# A nanobody against a Spirochaetales nucleotidyltransferase

The target was a nucleotidyltransferase from Spirochaetales.

Target sequence: MAREYVNQRILSAAATKIRARYDSAQIILFGSTARGTDIPGSDIDLCVVIENPSERLLDISRVLRKDLHPILSGPLDLLVYDKNTFEDRSAFPLTMEAEIAEQGVRL

Starting nanobody, numbered sequentially along the chain: QVQLVESGGGLVQAGDSLRLSCAASGRLFSRPLLGWFRQAPGKERERVASIFVILGSTDYADSVKGRFTISRDNAKRTLYLQMNTLKPEDTAVYYCAARKSKDDYYWGQGTQVTVSS

Backbone model:
């Protein structure tokens, strides 16, 4: 079965997989899919926010990309933040974090 | 025009509850951080409660923890402050706020809360 767009079932499965490893994770869909302007071949843009992570964020990102690979049918753009950094950076206008906080969709 | 409009203030007795409301324009209601501040006579304006909208995380001043609750109604574009077990020390003008940048806010005109002993 070919999939041209991200759908609710895939997004729900991705969120479930992330929370299985990081149960307090907040997961935010952003980019064209969150705006409803995605086209076939668009990236799936996910922002994962973890309160007080016990691991390096790059290691968390690596593990999550591996977990999500069999679930997602398209390219993945994954951002991983600790909560305080995400909140602090969102206070500055025109940052990616501010845009995600204003326009994202929590899964 | 961009607006935050508070309502629900008044004169109450110690121990009473009040619910403050803040009607916000869509532009201001979409800001990542919304909150309530208060200013008592002769004092600096202080943060009472805030909500970081996309994460749903709330933060409260120590003096109000357990007594006050911040909440939102997205359909009505309204921010609330439920104030329980009010004390004379809570007497202040209460302001609705939306963060503009790091140390800068859009402010409402304020609503007076007076708690008598």
């Amino acid at each position: 079965m070919a999939r041209e767009y991200v759908n609710q079932r895939i997004l729900s499965a991705a969120a479930t997989k992330i929370r299985a490893r990081y149960d307090s994770a907040q997961i935010i869909l952003f980019g064209s899919t969150a705006r409803g302007t995605d086209i076939p071949g668009s990236d799936i843009d996910l922002c994962v926010v973890i309160e007080n992570p016990s691991e390096r964020l790059l290691d968390i990102s690596r593990v999550l990309r591996k977990d999500l690979h069999p679930i997602l049918s398209g390219p993945l753009d994954l951002l991983v933040y600790d909560k305080n950094t995400f909140e602090d950076r969102s206070a500055f206008p025109l940052t990616m974090e501010a845009e995600i906080a204003e326009q994202g969709v929590r899964l | 025009q961009v607006q935050l409009v508070e309502s629900g203030g008044g004169l109450v007795q110690a121990g009473d509850s009040l619910r403050l409301s803040c009607a916000a324009s869509g532009r201001l209601f979409s800001r990542p951080l919304l909150g309530w501040f208060r200013q008592a006579p002769g004092k600096e304006r202080e943060r009472v409660a805030s909500i970081f909208v996309i994460l749903g995380s709330t933060d409260y001043a120590d003096s109000v923890k357990g007594r006050f609750t911040i909440s939102r109604d997205n359909a009505k574009r309204t921010l609330y402050l439920q104030m329980n077990t009010l004390k004379p020390e809570d007497t202040a003008v209460y302001y609705c706020a939306a963060r503009k940048s790091k140390d800068d806010y859009y402010w409402g005109q304020g609503t007076q809360v007076t708690v008598s002993s």

All structures and binding outcomes here are computer predictions, and none was measured.

## 1. I54V and L55A

The first variant shortened two CDR2 residues of the starting design, which served as the baseline. I54 lay against target I28, A101 and G104. L55 contacted target Q26, V49 and E87, with a backbone hydrogen bond to R106. Predicted affinity decreased sharply, and no reliable binding geometry emerged. Smaller side chains may have left this partly nonpolar surface underfilled, though the substitutions could not be judged separately.

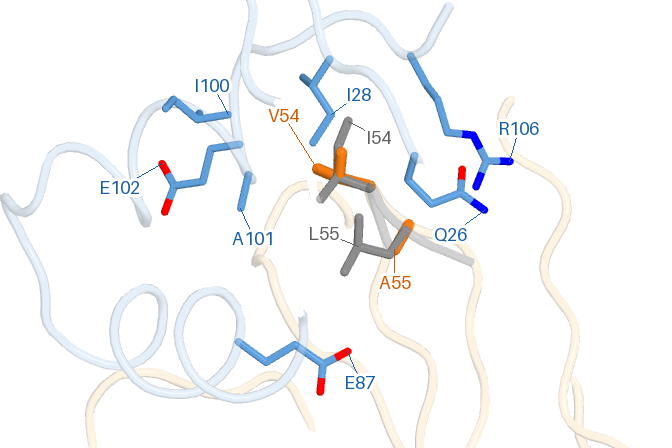
I54V and L55A overlaid on the baseline pose near target I28, E87 and A101, with old side chains gray, new ones orange and target residues blue. These views use one predicted model apiece and draw its polar contacts as dashes; the description keeps to bonds found in a majority of the models.

## 2. R99Q

In CDR3, R99 rested against the target's helical A91. Glutamine here was predicted to be strongly deleterious, leaving the nanobody without a well-defined placement. Arginine's length or charge may have mattered more than its modest contact suggested.

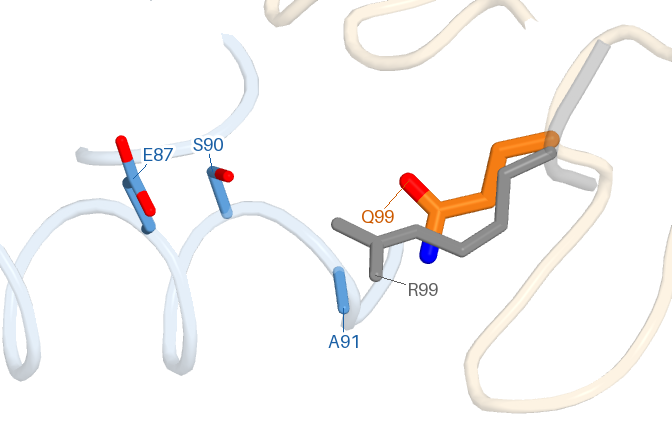
R99Q overlaid on the baseline pose beside target E87, S90 and A91.

## 3. I54E and K100L

This variant put an acid at I54, which contacted target I28, A101 and G104, and a leucine at CDR3's K100, which had no persistent target contact. It scored far below the baseline, and its orientation was uncertain. Desolvating a carboxylate against nonpolar groups is costly, making I54E the likelier cause, but K100L could have contributed.

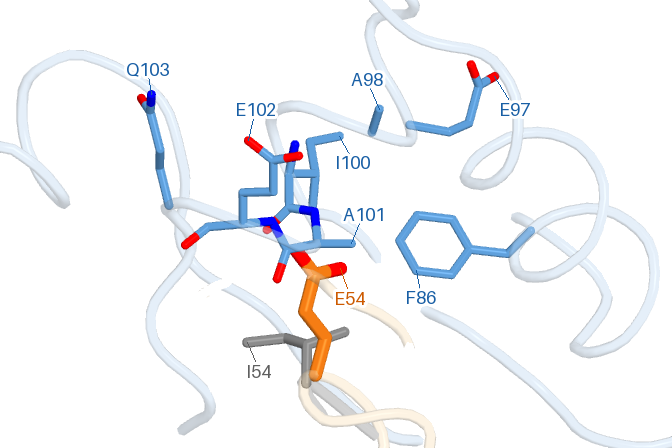
I54E overlaid on the baseline pose near target F86, I100 and A101.

## 4. R99I and K102A

Two basic CDR3 residues became nonpolar. R99 touched target A91, while K102 formed a backbone-to-backbone hydrogen bond with A91 and leaned on target F92. A large predicted loss followed, with no dependable model of the complex. Alanine can still make backbone bonds, so lost side-chain packing, lost charge or a changed loop shape seemed more plausible explanations.

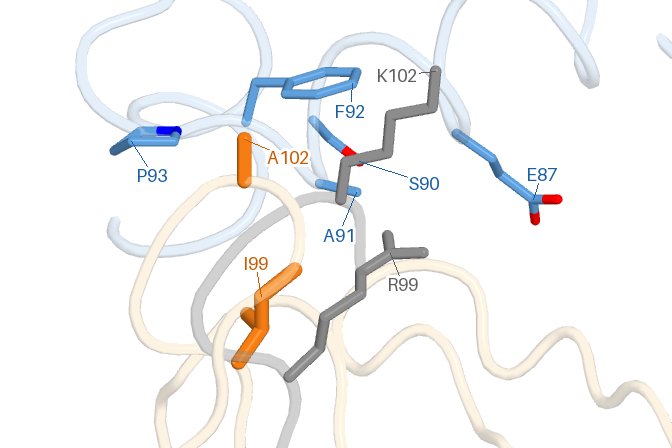
K102A and R99I with target A91, F92 and P93.

## 5. R99K

Lysine retained the positive charge of R99, the binder residue beside target A91. The substitution was predicted to destabilize the complex severely, and no convincing arrangement was found. Charge alone was apparently insufficient. The failures with glutamine, isoleucine and lysine were all consistent with a need for arginine's reach or flat guanidinium group, although the contacts did not show why.

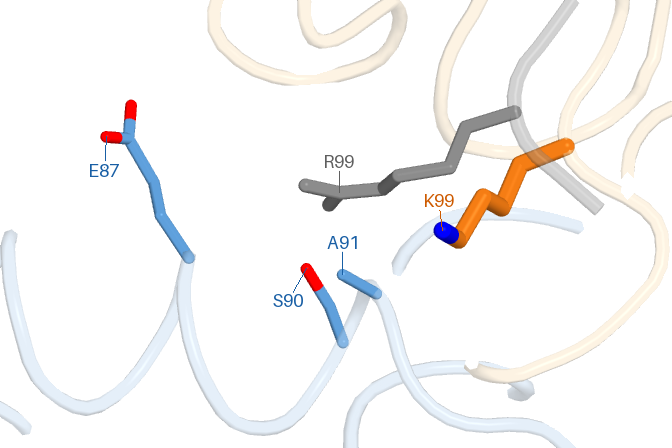
R99K with target E87, S90 and A91.

## 6. I54Q

A neutral amide replaced I54, the hydrocarbon side chain facing target I28, A101 and G104. Predicted affinity fell steeply, and the binding mode became unclear. This single substitution showed that position 54 was sensitive even without a new charge. Together with the valine and glutamate variants, it suggested a preference for both the size and the nonpolar character of isoleucine.

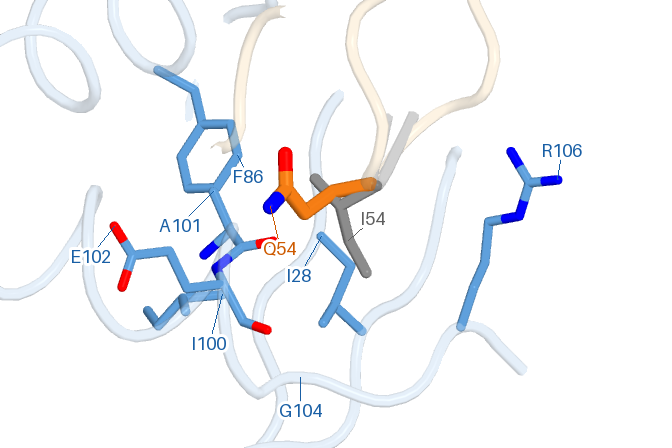
I54Q overlaid on the baseline pose near target I28, A101 and G104.

## 7. P32R and F52R

Arginines replaced CDR1's P32, which touched target A101, and CDR2's F52, which lay across target F86, E87, S90 and A101. The pair was predicted to be highly deleterious, and the nanobody could not be placed with any certainty. Two long cations may have crowded the same helical surface while removing its aromatic partner. Their individual effects remained unknown.

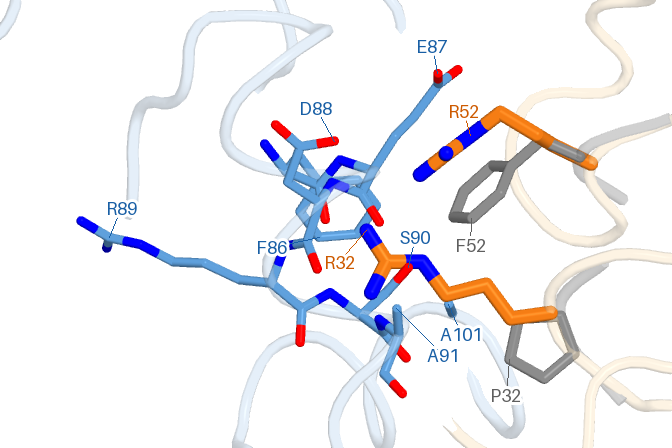
P32R and F52R overlaid on the baseline pose near target F86, E87, S90 and A101.

## 8. R31Q

R31 in CDR1 only grazed target E102. The glutamine variant scored well below the baseline, a large drop with no trustworthy bound structure. So faint a contact hardly explained the result, though a positive charge can attract a nearby glutamate without close packing.

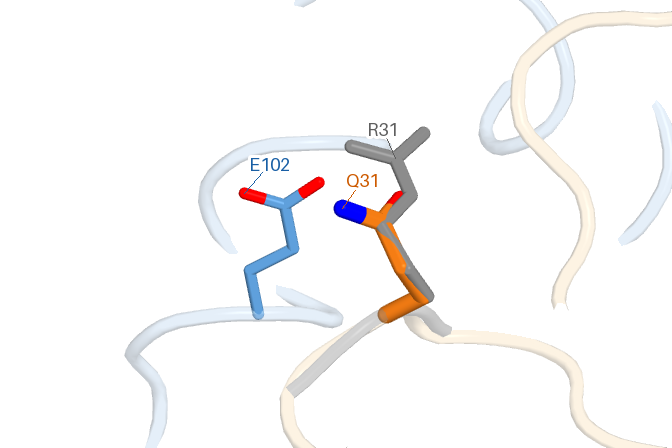
R31Q overlaid on the baseline pose beside target E102.

## 9. F52Q

This substitution changed only F52, whose ring met target F86, E87, S90 and A101. It brought a major predicted loss and an unresolved binding mode. A flexible amide probably could not replace the broad, flat, nonpolar face that phenylalanine presented to the helices, an explanation that would also apply to arginine.

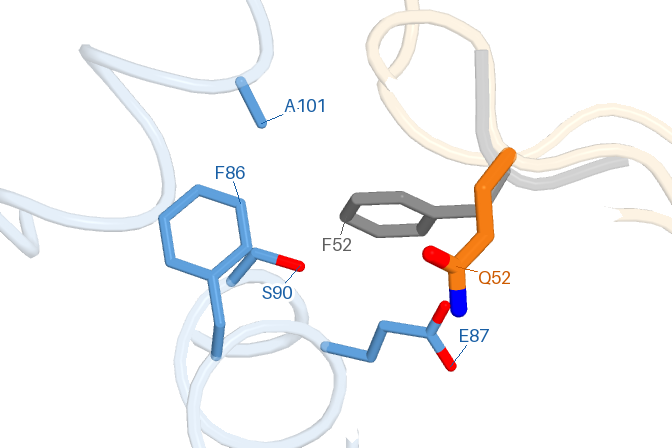
F52Q overlaid on the baseline pose among target F86, E87, S90 and A101.

## 10. L55M and R99K

Two conservative substitutions were combined, at L55, against target Q26, V49 and E87, and at R99, against target A91. Predicted affinity decreased greatly, and no credible complex resulted. Since R99K had done the same alone, the variant revealed little about methionine at position 55.

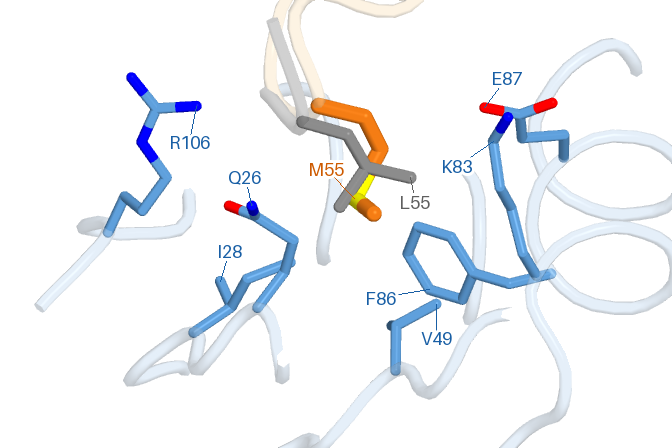
L55M with target Q26, V49, E87 and R106.

## 11. F52Y and I54T

Hydroxyl groups entered two CDR2 positions: F52, which contacted target F86, E87, S90 and A101, and I54, which contacted target I28, A101 and G104. The combination was predicted to destabilize the complex strongly, leaving its geometry in doubt. Threonine is smaller and more polar than isoleucine, so it fitted the earlier losses at position 54. Tyrosine's own effect could not be extracted.

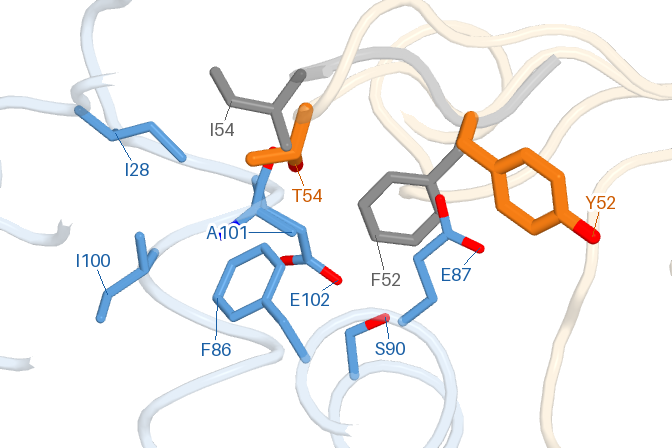
F52Y and I54T overlaid on the baseline pose near target I28, F86, S90 and A101.

## 12. S57K and S101F

Two binder serines were enlarged. S57 in CDR2 hydrogen-bonded to target E87, and S101 in CDR3 lightly brushed target A91 and P93. The variant scored far below the baseline and had no settled orientation. Lysine may have been too long to reproduce the serine's bond, or phenylalanine too bulky for the space beside P93.

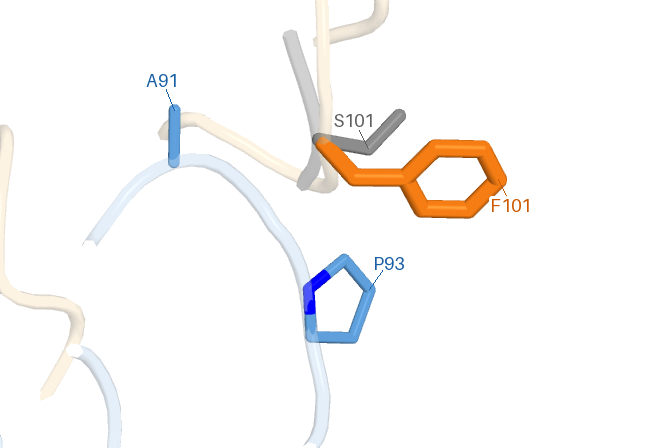
S101F overlaid on the baseline pose beside target A91 and P93.

## 13. S57G

Glycine removed the side chain of S57, the binder's hydrogen-bond partner for target E87. This was predicted to be severely deleterious, and the model gave no reliable placement. Both replacements at this position lacked a short hydroxyl side chain, suggesting that the bond mattered. Glycine may also have loosened CDR2.

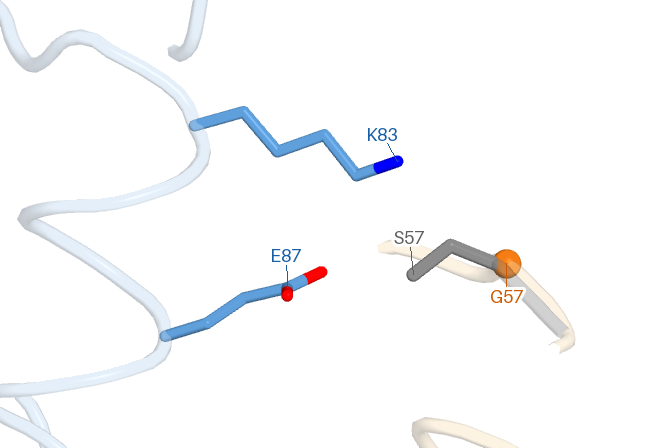
S57G overlaid on the baseline pose near target K83 and E87.

## 14. F52W and I54E

A larger aromatic replaced F52, beside target F86, E87, S90 and A101, while glutamate replaced I54, beside target I28, A101 and G104. The predicted loss was large, with no clear way for the proteins to meet. An acid on a nonpolar patch could account for it, so tryptophan was not shown to be harmful in itself.

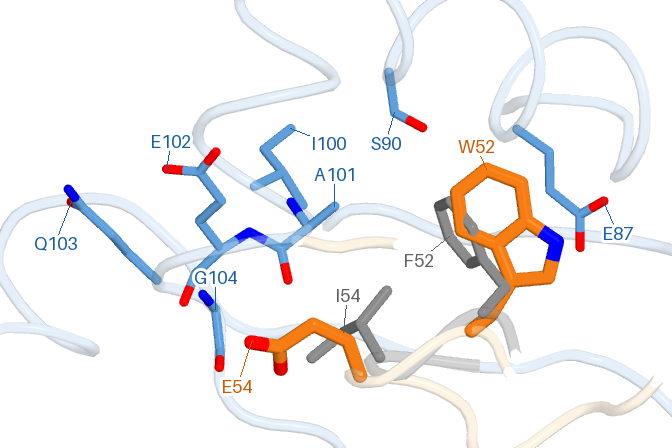
F52W and I54E overlaid on the baseline pose near target E87, S90, A101 and G104.

## 15. G56E and S101A

G56 in CDR2 made only glancing contact with target R106, as did S101 in CDR3 with target A91 and P93. With glutamate and alanine in their respective places, predicted affinity increased greatly, and this variant became the baseline.

E56 lay along target R106 and formed a salt bridge with it, while the binder's new A101 settled against target P93. Elsewhere, L55 gained a backbone hydrogen bond to target Q26 and contact with F86, and S57 gained a hydrogen bond to target K83. Both substitutions offered complementary chemistry, an acid for an arginine and a methyl group for a proline ring, but their shares of the gain could not be separated.

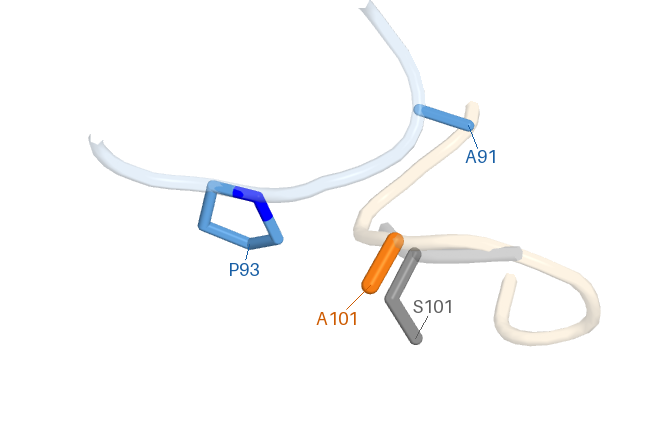
S101A with target A91 and P93.

## 16. V53T and A101S

In the new baseline, CDR2's V53 had no lasting target contact, and the binder's A101 rested on target P93. The variant made both polar while retaining E56. Predicted affinity dropped sharply, and the bound arrangement was again uncertain. The result was consistent with a preference for a small nonpolar group beside P93. However, V53T might have disturbed CDR2 from within, so this did not isolate the alanine's contribution.

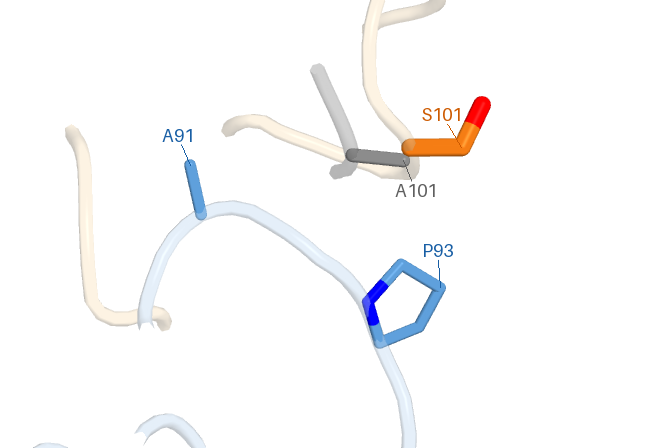
A101S with target A91 and P93.

## 17. S30A and L55F

S30 in CDR1 skimmed target E102. L55 contacted target Q26, V49, F86 and E87, with a backbone hydrogen bond to Q26. Alanine and phenylalanine at these respective positions scored far below the baseline.

Here the modelled contacts offered a clue. A30 remained marginal, whereas F55 kept the leucine's packing partners, added target K83 and made its backbone bond to R106 instead of Q26. Meanwhile, S57 lost its hydrogen bonds to target K83 and E87. The larger ring may have displaced these polar interactions, although a role for S30A could not be excluded.

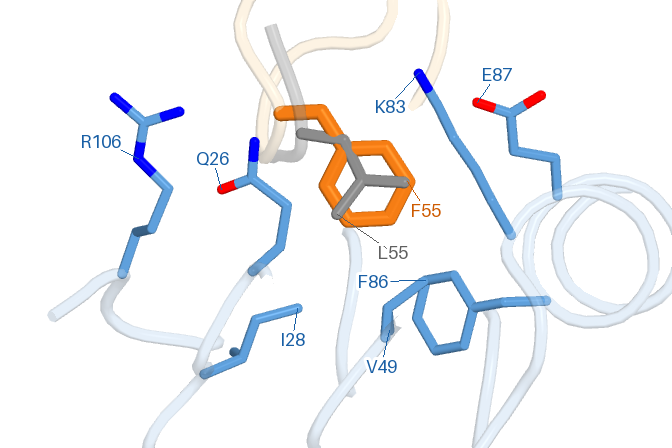
L55F among target Q26, V49, K83, F86 and E87.

## 18. P32N

In the baseline, P32 of CDR1 lay against target A101 and E102. Asparagine was predicted to be beneficial, by a clear margin, and was carried forward.

N32 preserved that packing and added hydrogen bonds to target E102 and the backbone of target S90. I54 lost contact with target G104, and L55 with target F86. A compact amide can donate hydrogen bonds that proline cannot, and these probably outweighed the lost packing. The earlier arginine here was much longer and came with F52R, so it had not ruled out a polar residue.

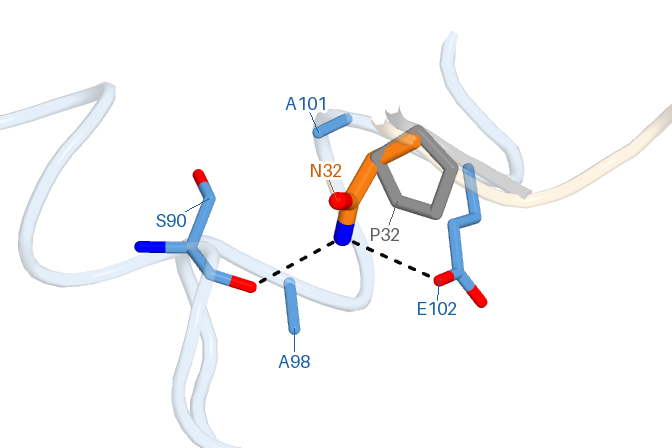
P32N with target S90, A98, A101 and E102.

## What the target wants from a binder

The best design carried P32N, G56E and S101A. It scored far above the starting nanobody in predicted binding, and its interface was modelled with confidence.

Final sequence: QVQLVESGGGLVQAGDSLRLSCAASGRLFSRNLLGWFRQAPGKERERVASIFVILESTDYADSVKGRFTISRDNAKRTLYLQMNTLKPEDTAVYYCAARKAKDDYYWGQGTQVTVSS

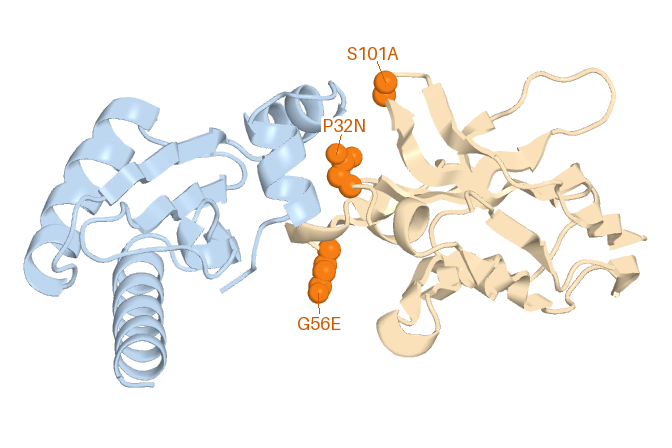
The final complex, with the target pale blue, the binder pale orange and side chains that differ from the start as orange spheres.

The predictions favored a nonpolar CDR2 core: binder F52 across the target helices at F86, E87, S90 and A101, I54 against target I28 and A101, and L55 against target Q26, V49 and E87. Backbone hydrogen bonds from this loop to target Q26 and R106 accompanied the packing.

Around that core, they favored matched polar partners. Position 56 carried an acid for target R106, and position 57 a small hydroxyl for target K83 and E87. In CDR1, R31 formed a salt bridge with target E102 in the final model, and N32 offered a short amide to E102 and the S90 backbone. CDR3 did best with arginine at 99 beside target A91, alanine at 101 against target P93, and K102 bonded to the A91 backbone and resting on target F92.

The clearest things to avoid, each predicted to be harmful alone, were glutamine at binder positions 31, 52, 54 or 99, lysine at 99 and glycine at 57. Paired substitutions also cautioned, less firmly, against shrinking 54 or 55, placing an acid at 54, or adding aromatic bulk at 55 or 101. Both predicted gains came from keeping the core side chains and adding complementary groups around them.